# Shaping a nanobody against a Paenibacillus sigma factor

The target is a Paenibacillus sigma factor, possibly a single domain of it: MITTNVSSFNPDTLNHIFNFILRGVNEEDREDVKQDSIVQILTAIHKGNIKKDISTFSHTVIKRSVVDYYT

The starting binder is a nanobody (VHH): EVQLAESGGGLVEPGGSLRLSCAASGRTDSIYLSGWGRQAPGKQRELVATIFRDGTIYYVDSVKGRFTISRDNAKNTVYLQMNSLKPEDTAVYYCNALGLDSSGDLFFSWGQGTQVTVSS

In silico complex, binder last:
């Protein structure tokens, strides 16, 4: 049975979303933006707070992280 | 990227204890979680215990109260203390870590595995 725990999700899904959203972010800032997003997404998956689609949730979190990083 | 080396497996009687160790090297400052999975013969690999960068811990229900994950950041080492072992715990145990590779992409690293056998 496929688990819903953080370690069972496919990291390539997040990698694709990061590559798409972070194209407009300076290379030197990307790891810092990723770190904030990764912690939020992994925490939400662990708590079971994602009721629909991990991809959609992750897009939202990553976009917010970019905005917050530069505010 | 992260390289993982686990040790501590063996043969133990039911009710016994073992302590597994996992030493990490490489890009250890970019690890977001690490932990242990296991795979019994003919079964899918399952996560057993996970520790997040912030210290939050997860266990699969079947090991709660019996297994303890801990971390020594100075040694970049993660431990799994396994108490009250049952025959159902027999499996190859794999250390894992989720971190960033050299390209900055998320990547799961897995160790080679260490056999744990619980049998009388």

The site is mostly helical, with nonpolar target residues such as V6, P11, L14, I38 and L42 alongside polar N15, E31, K34, Q35 and H46. All three binding loops of the nanobody, CDR1 to CDR3, reach it. Numbering runs sequentially along each chain and follows no antibody scheme.

The structures and binding outcomes described here are computed, not measured. Each trial is compared with the parent sequence, the best design up to that point.

## Trial 1

Problem: What is the call on Y58N in CDR2: keep, cut, or indifferent?

Solution: Indifferent; predicted binding is flat, and the parent sequence stays. Tyrosine only grazes target N5, whereas asparagine hydrogen-bonds to and rests against target H46. The pose shifts, however, parting binder F52 from target V6 and binder L98 from target F9, which may cancel the gain.

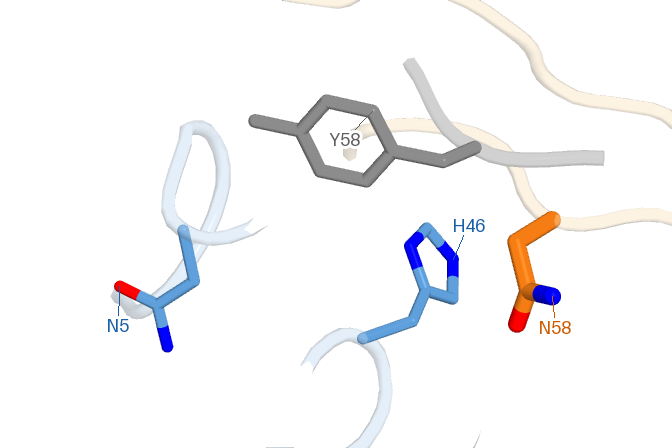
Y58N with target N5 and H46, showing the old side chain in gray, the new in orange and target residues in blue. Dashes in these pictures mark polar contacts in a single prediction; only those that persist from model to model count as bonds in the text.

## Trial 2

Problem: How does L106T in CDR3 look for binding?

Solution: Poor; predicted binding deteriorates, and the mutation is dropped. Leucine nestles against target L14 and I38 while its backbone hydrogen-bonds to target N15. The mutant cannot be placed reliably. Threonine is probably too short and polar for this nonpolar patch.

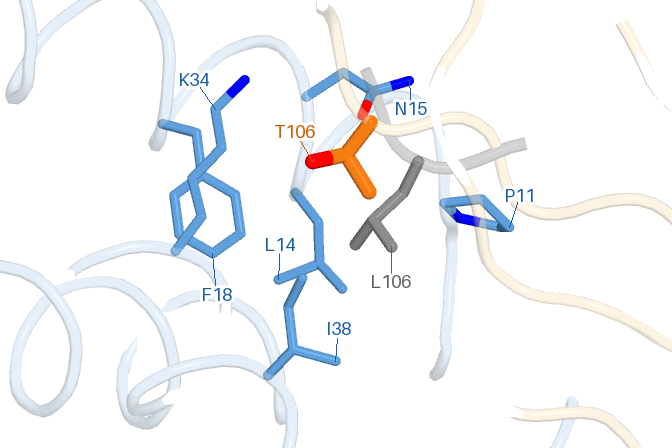
L106T with target L14, N15 and I38.

## Trial 3

Problem: What would you expect if R53W were applied to CDR2?

Solution: Expect roughly unchanged binding, so arginine stays. It merely brushes target Q35, while tryptophan lies against target V39. That added nonpolar contact apparently brings no net benefit.

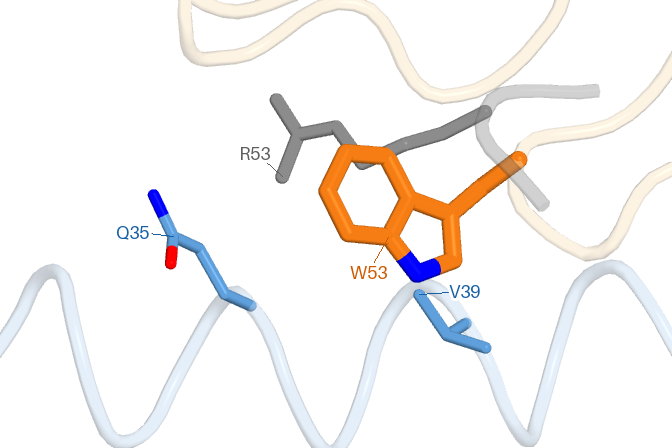
R53W beside target Q35 and V39.

## Trial 4

Problem: Is F108Y in CDR3 enhancing, neutral, or detrimental for affinity?

Solution: Neutral, as modelled, and it is not adopted. Tyrosine preserves the contact with target P11, touches target V6 and hydrogen-bonds to its backbone. Binder F52 gains target L42, but binder L98 loses target F9. The new bond may only repay the cost of removing water from the hydroxyl.

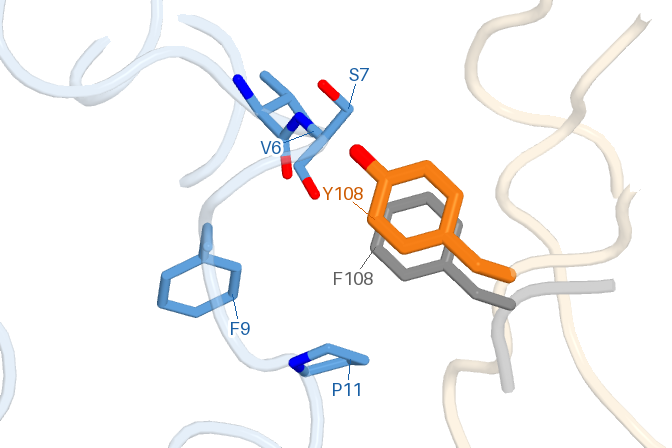
F108Y with target V6, F9 and P11.

## Trial 5

Problem: Keep, cut, or indifferent: where does L33F+F52Y+L106T, spanning all three loops, fall?

Solution: Cut; predicted binding worsens greatly. In the parent sequence, L33 meets target V6, F52 meets target V6 and H46, and L106 covers target L14 and I38. No dependable pose emerges afterward. L106T is unfavorable alone, and the larger drop suggests a further cost from one or both partners.

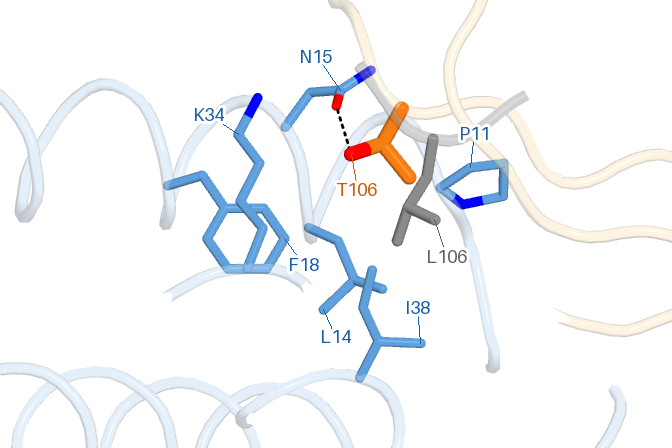
L106T near target L14, F18 and I38.

## Trial 6

Problem: How does binding look with L106Y in CDR3?

Solution: Poor; computed binding weakens, so leucine remains. With tyrosine the binder's placement is uncertain, leaving no clear substitute for leucine's fit against target L14 and I38. Since threonine also loses, this spot seems to need a particular size as well as nonpolar character.

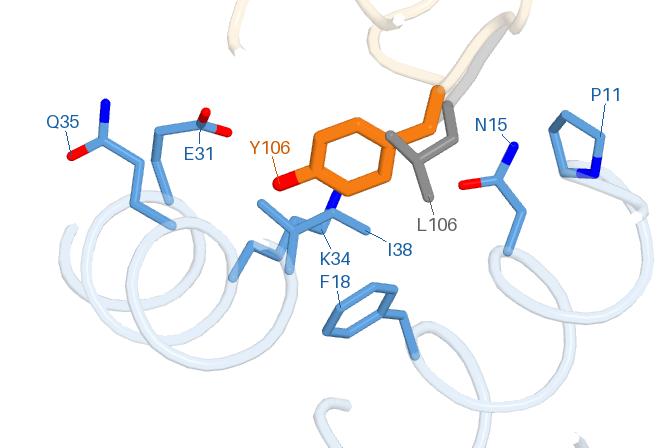
L106Y with target N15, F18 and I38.

## Trial 7

Problem: What should you expect from R53S+Y58L+F108L in CDR2 and CDR3?

Solution: Expect similar binding; the parent sequence stands. S53, like arginine, skims target Q35. L58 trades a faint touch on target N5 for packing against target L42, T43 and H46, and L108 adds target F9 to P11. The shifted pose gains framework hydrogen bonds but breaks the salt bridge from binder R27 to target E31, among other changes that plausibly balance out.

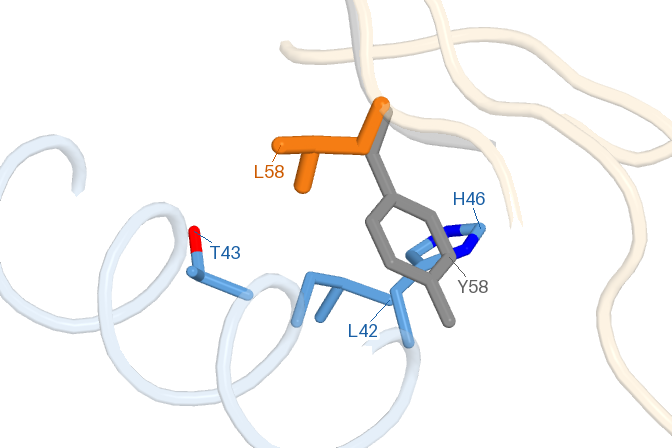
Y58L with target L42, T43 and H46, the old binder overlaid on the new pose.

## Trial 8

Problem: How would you classify Y32F in CDR1: enhancing, neutral, or detrimental?

Solution: Enhancing; predicted affinity rises, and Y32F enters the parent sequence. Tyrosine contacts target I38 and L42, and phenylalanine extends this to target Q35 and V39. Binder S30 also gains a hydrogen bond to target Q35. Shedding the hydroxyl may let the ring settle more fully against the helix in this version of the binder.

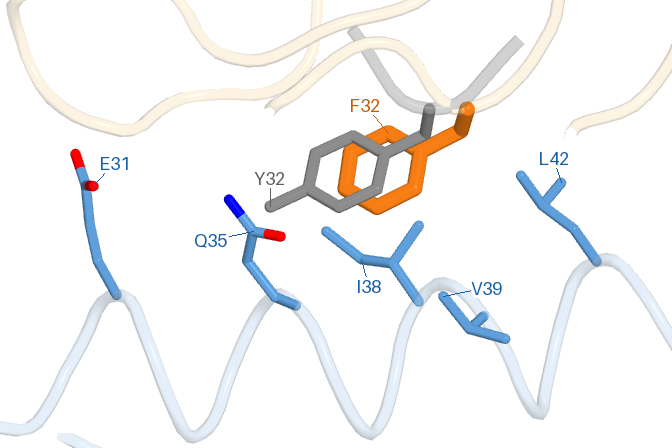
Y32F with target Q35, I38, V39 and L42.

## Trial 9

Problem: What is the call on F52P+D54A+L100M in CDR2 and CDR3?

Solution: Cut; modelled binding is far worse, with no trustworthy pose. Beforehand, F52 contacts target V6 and H46, D54 hydrogen-bonds to target H46, and L100 leans on target E31. Alanine cannot make side-chain hydrogen bonds and proline may distort CDR2, but the individual effects cannot be separated.

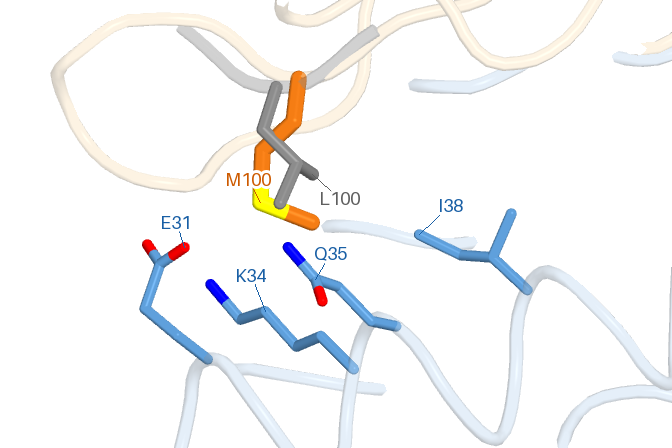
L100M near target E31, K34, Q35 and I38.

## Trial 10

Problem: How does S34T in CDR1 look for binding?

Solution: Unremarkable, with predicted binding unchanged, so serine stays. Neither side chain holds a lasting contact with the target, which probably explains the indifference. The pose moves and brings framework L47 against target V6, without evident benefit.

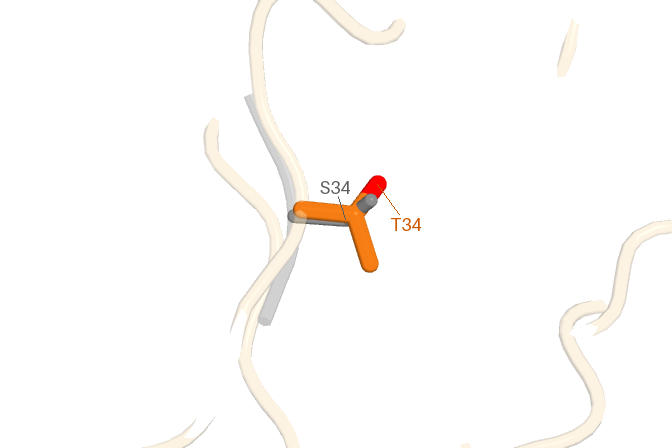
S34T, with no target residue near enough to draw.

## Trial 11

Problem: What would you expect if L33M were introduced into CDR1?

Solution: Expect much the same binding, and leucine is retained. Both side chains sit against target V6, and binder F108 picks up target F9. Methionine, similarly sized and nonpolar, appears to do the same job.

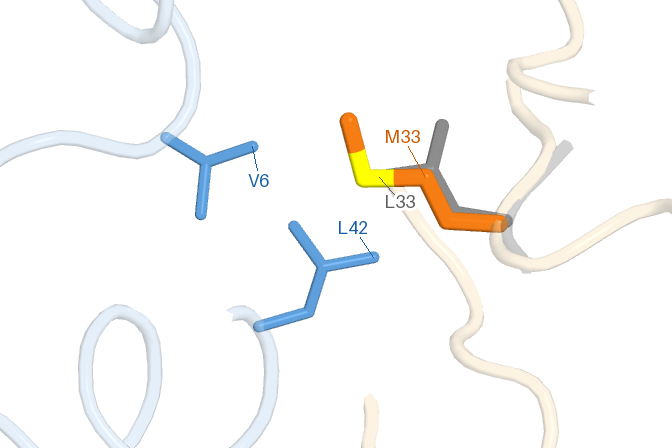
L33M beside target V6 and L42.

## Trial 12

Problem: Is D29N+R53Y+G104H, one mutation per loop, enhancing, neutral, or detrimental?

Solution: Detrimental in the prediction, so it is discarded. Binder positions 29 and 53 hardly reach the target before or after. H104 retains glycine's backbone hydrogen bond to target K34 and adds a bond to target E31. As the pose shifts, binder S30 switches from target Q35 to E31, and binder F32 leaves target L42. This rearrangement may outweigh the added bond.

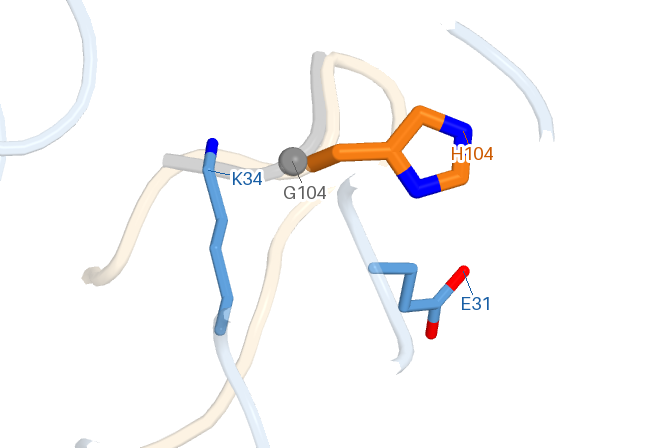
G104H with target E31 and K34.

## Trial 13

Problem: For G104Y in CDR3, is it keep, cut, or indifferent?

Solution: Cut; computed binding worsens. Glycine's backbone hydrogen-bonds to target K34, whereas the tyrosine variant has no reliably modelled position. The loop may depend on glycine's smallness or flexibility, although the histidine variant shows that the bond itself can survive a side chain.

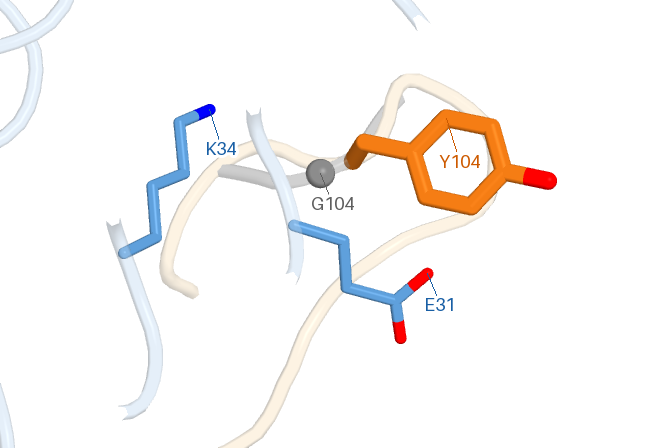
G104Y beside target E31 and K34.

## Trial 14

Problem: How does F52P+Y58F+L106F, in CDR2 and CDR3, look for binding?

Solution: Poor; predicted binding declines, and none is carried forward. In the parent sequence, F52 and Y58 both touch target H46, Y58 also hydrogen-bonds to its backbone, and L106 covers target P11, L14 and I38. The new arrangement is too uncertain to read. Proline's rigidity, the missing hydroxyl or the bulkier F106 could each contribute.

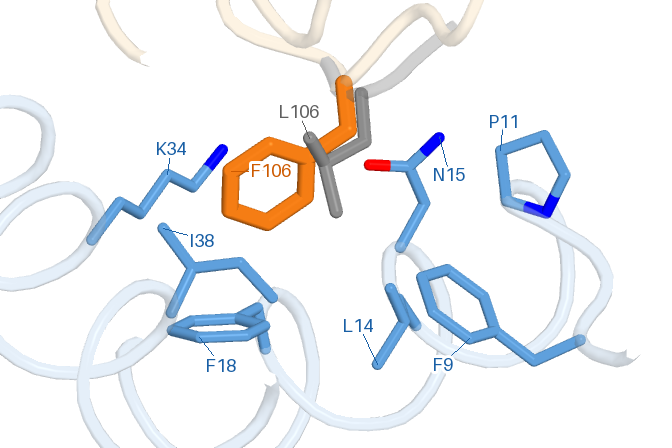
L106F with target P11, L14, N15 and I38.

## Trial 15

Problem: What would you expect from T50N+Y58W+D105Y in CDR2 and CDR3?

Solution: Expect stronger binding; all three join the parent sequence. N50 grazes target V6, where threonine has no stable contact. W58 gives up tyrosine's hold on target H46, and Y105 stays against target N15 but forfeits aspartate's salt bridge to target K34.

These local changes do not explain the improvement. It may arise elsewhere, as binder L33 reaches target L42 and binder R53 hydrogen-bonds to target Q35. No single mutation can take the credit.

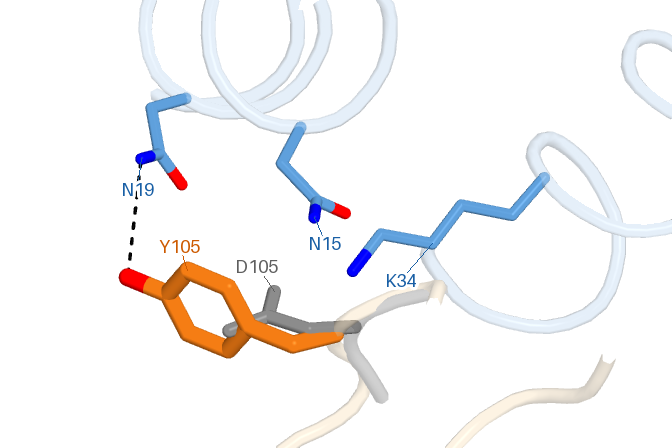
D105Y with target N15, N19 and K34.

## Trial 16

Problem: How would you classify the effect of F52V, in CDR2, on affinity?

Solution: Strongly enhancing, as computed, and V52 enters the parent sequence. Valine meets target L42 and H46 just as phenylalanine does, but binder L33 and N50 now also close on H46, with N50 forming a hydrogen bond. The smaller side chain seemingly makes room for its neighbors. That appears to outweigh the contacts lost by binder F32, T56 and L106 with target L42, H46 and F9, respectively.

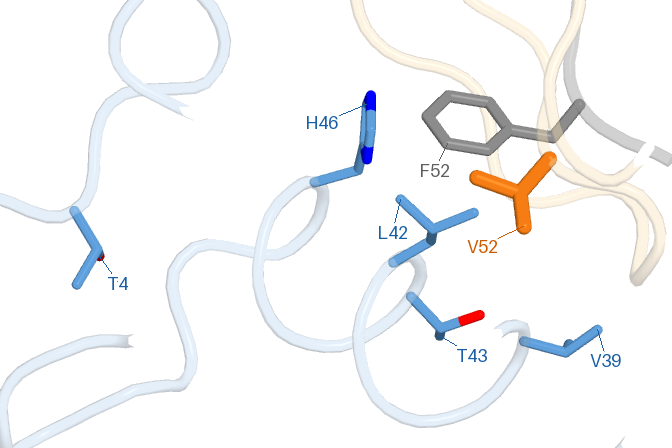
F52V with target V39, L42, T43 and H46.

## Trial 17

Problem: What is the call on L33F+D54S+L106W, one mutation in each loop?

Solution: Cut; predicted binding falls sharply. F33 adds target V6 to L42 and H46, and W106 spreads beyond target L14 and I38 onto N15, F18 and K34. S54 keeps the hydrogen bond to target T43 but loses aspartate's packing against target V39 and T43.

Binder N50 and R53 lose their hydrogen bonds to target H46 and Q35, and binder F32 leaves target V39. The larger rings may prop the interface apart despite touching more residues, though no mutation is isolated here.

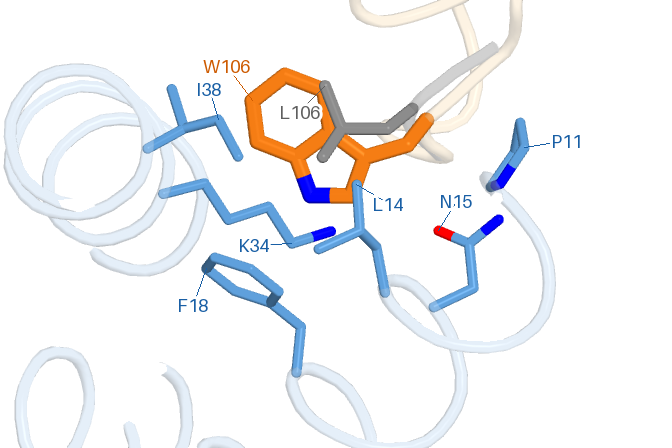
L106W with target L14, N15, F18, K34 and I38.

## Trial 18

Problem: How does F32Y in CDR1 look for binding?

Solution: Unremarkable; modelled binding holds level, and F32 stays. Either ring lies against target Q35, I38 and V39. Binder L100 gains target I38, while binder R27 loses its salt bridge to target E31 and binder R53 its hydrogen bond to target Q35. Phenylalanine's earlier advantage therefore seems to depend on the surrounding sequence.

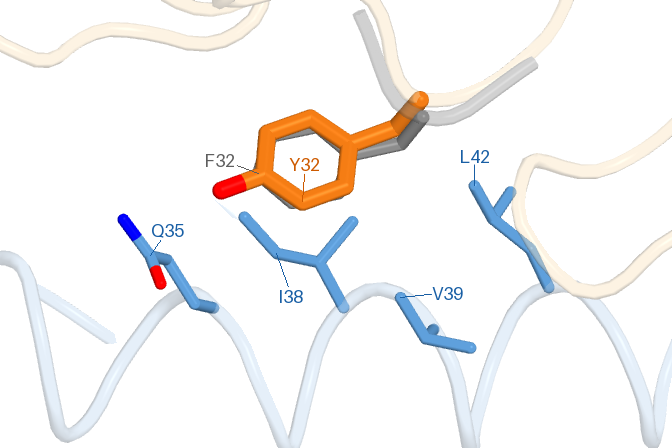
F32Y beside target Q35, I38, V39 and L42.

## What this target wants from a binder

The best design carries Y32F+T50N+F52V+Y58W+D105Y. Its interface is modelled with confidence, and it is predicted to bind far better than the starting nanobody.

Its sequence is: EVQLAESGGGLVEPGGSLRLSCAASGRTDSIFLSGWGRQAPGKQRELVANIVRDGTIWYVDSVKGRFTISRDNAKNTVYLQMNSLKPEDTAVYYCNALGLDSSGYLFFSWGQGTQVTVSS

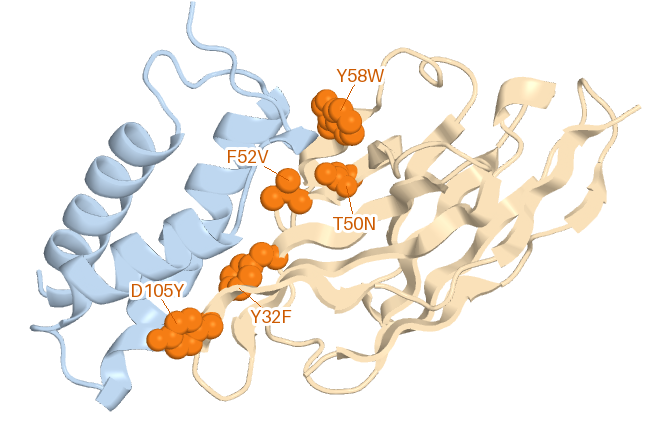
The whole final complex, with the target pale blue, the binder pale orange and side chains that differ from the start as orange spheres.

The predictions favor close-fitting, moderately sized nonpolar side chains: binder L106 against target L14 and I38, and binder L33 and V52 against target L42 and H46. An aromatic ring at binder position 32 covers target Q35, I38 and V39, while binder L98 and F108 cover target F9 and P11.

Polar links complete the modelled interface. Binder R27 forms a salt bridge with target E31, and binder N50, R53 and D54 hydrogen-bond to target H46, Q35 and T43, respectively. The backbones of binder G104 and L106 bond to target K34 and N15. In this design, binder W58 rests on target V6 and H46, and binder Y105 hydrogen-bonds to target N19, though these two and N50 are supported only as a set.

The predictions disfavor threonine or tyrosine at binder position 106 and tyrosine at 104. Combinations containing other rings at those positions, or proline at 52, also fare worse. Overall, they favor keeping L106 and G104, using compact valine at 52, and weighing each added contact against what its neighbors lose.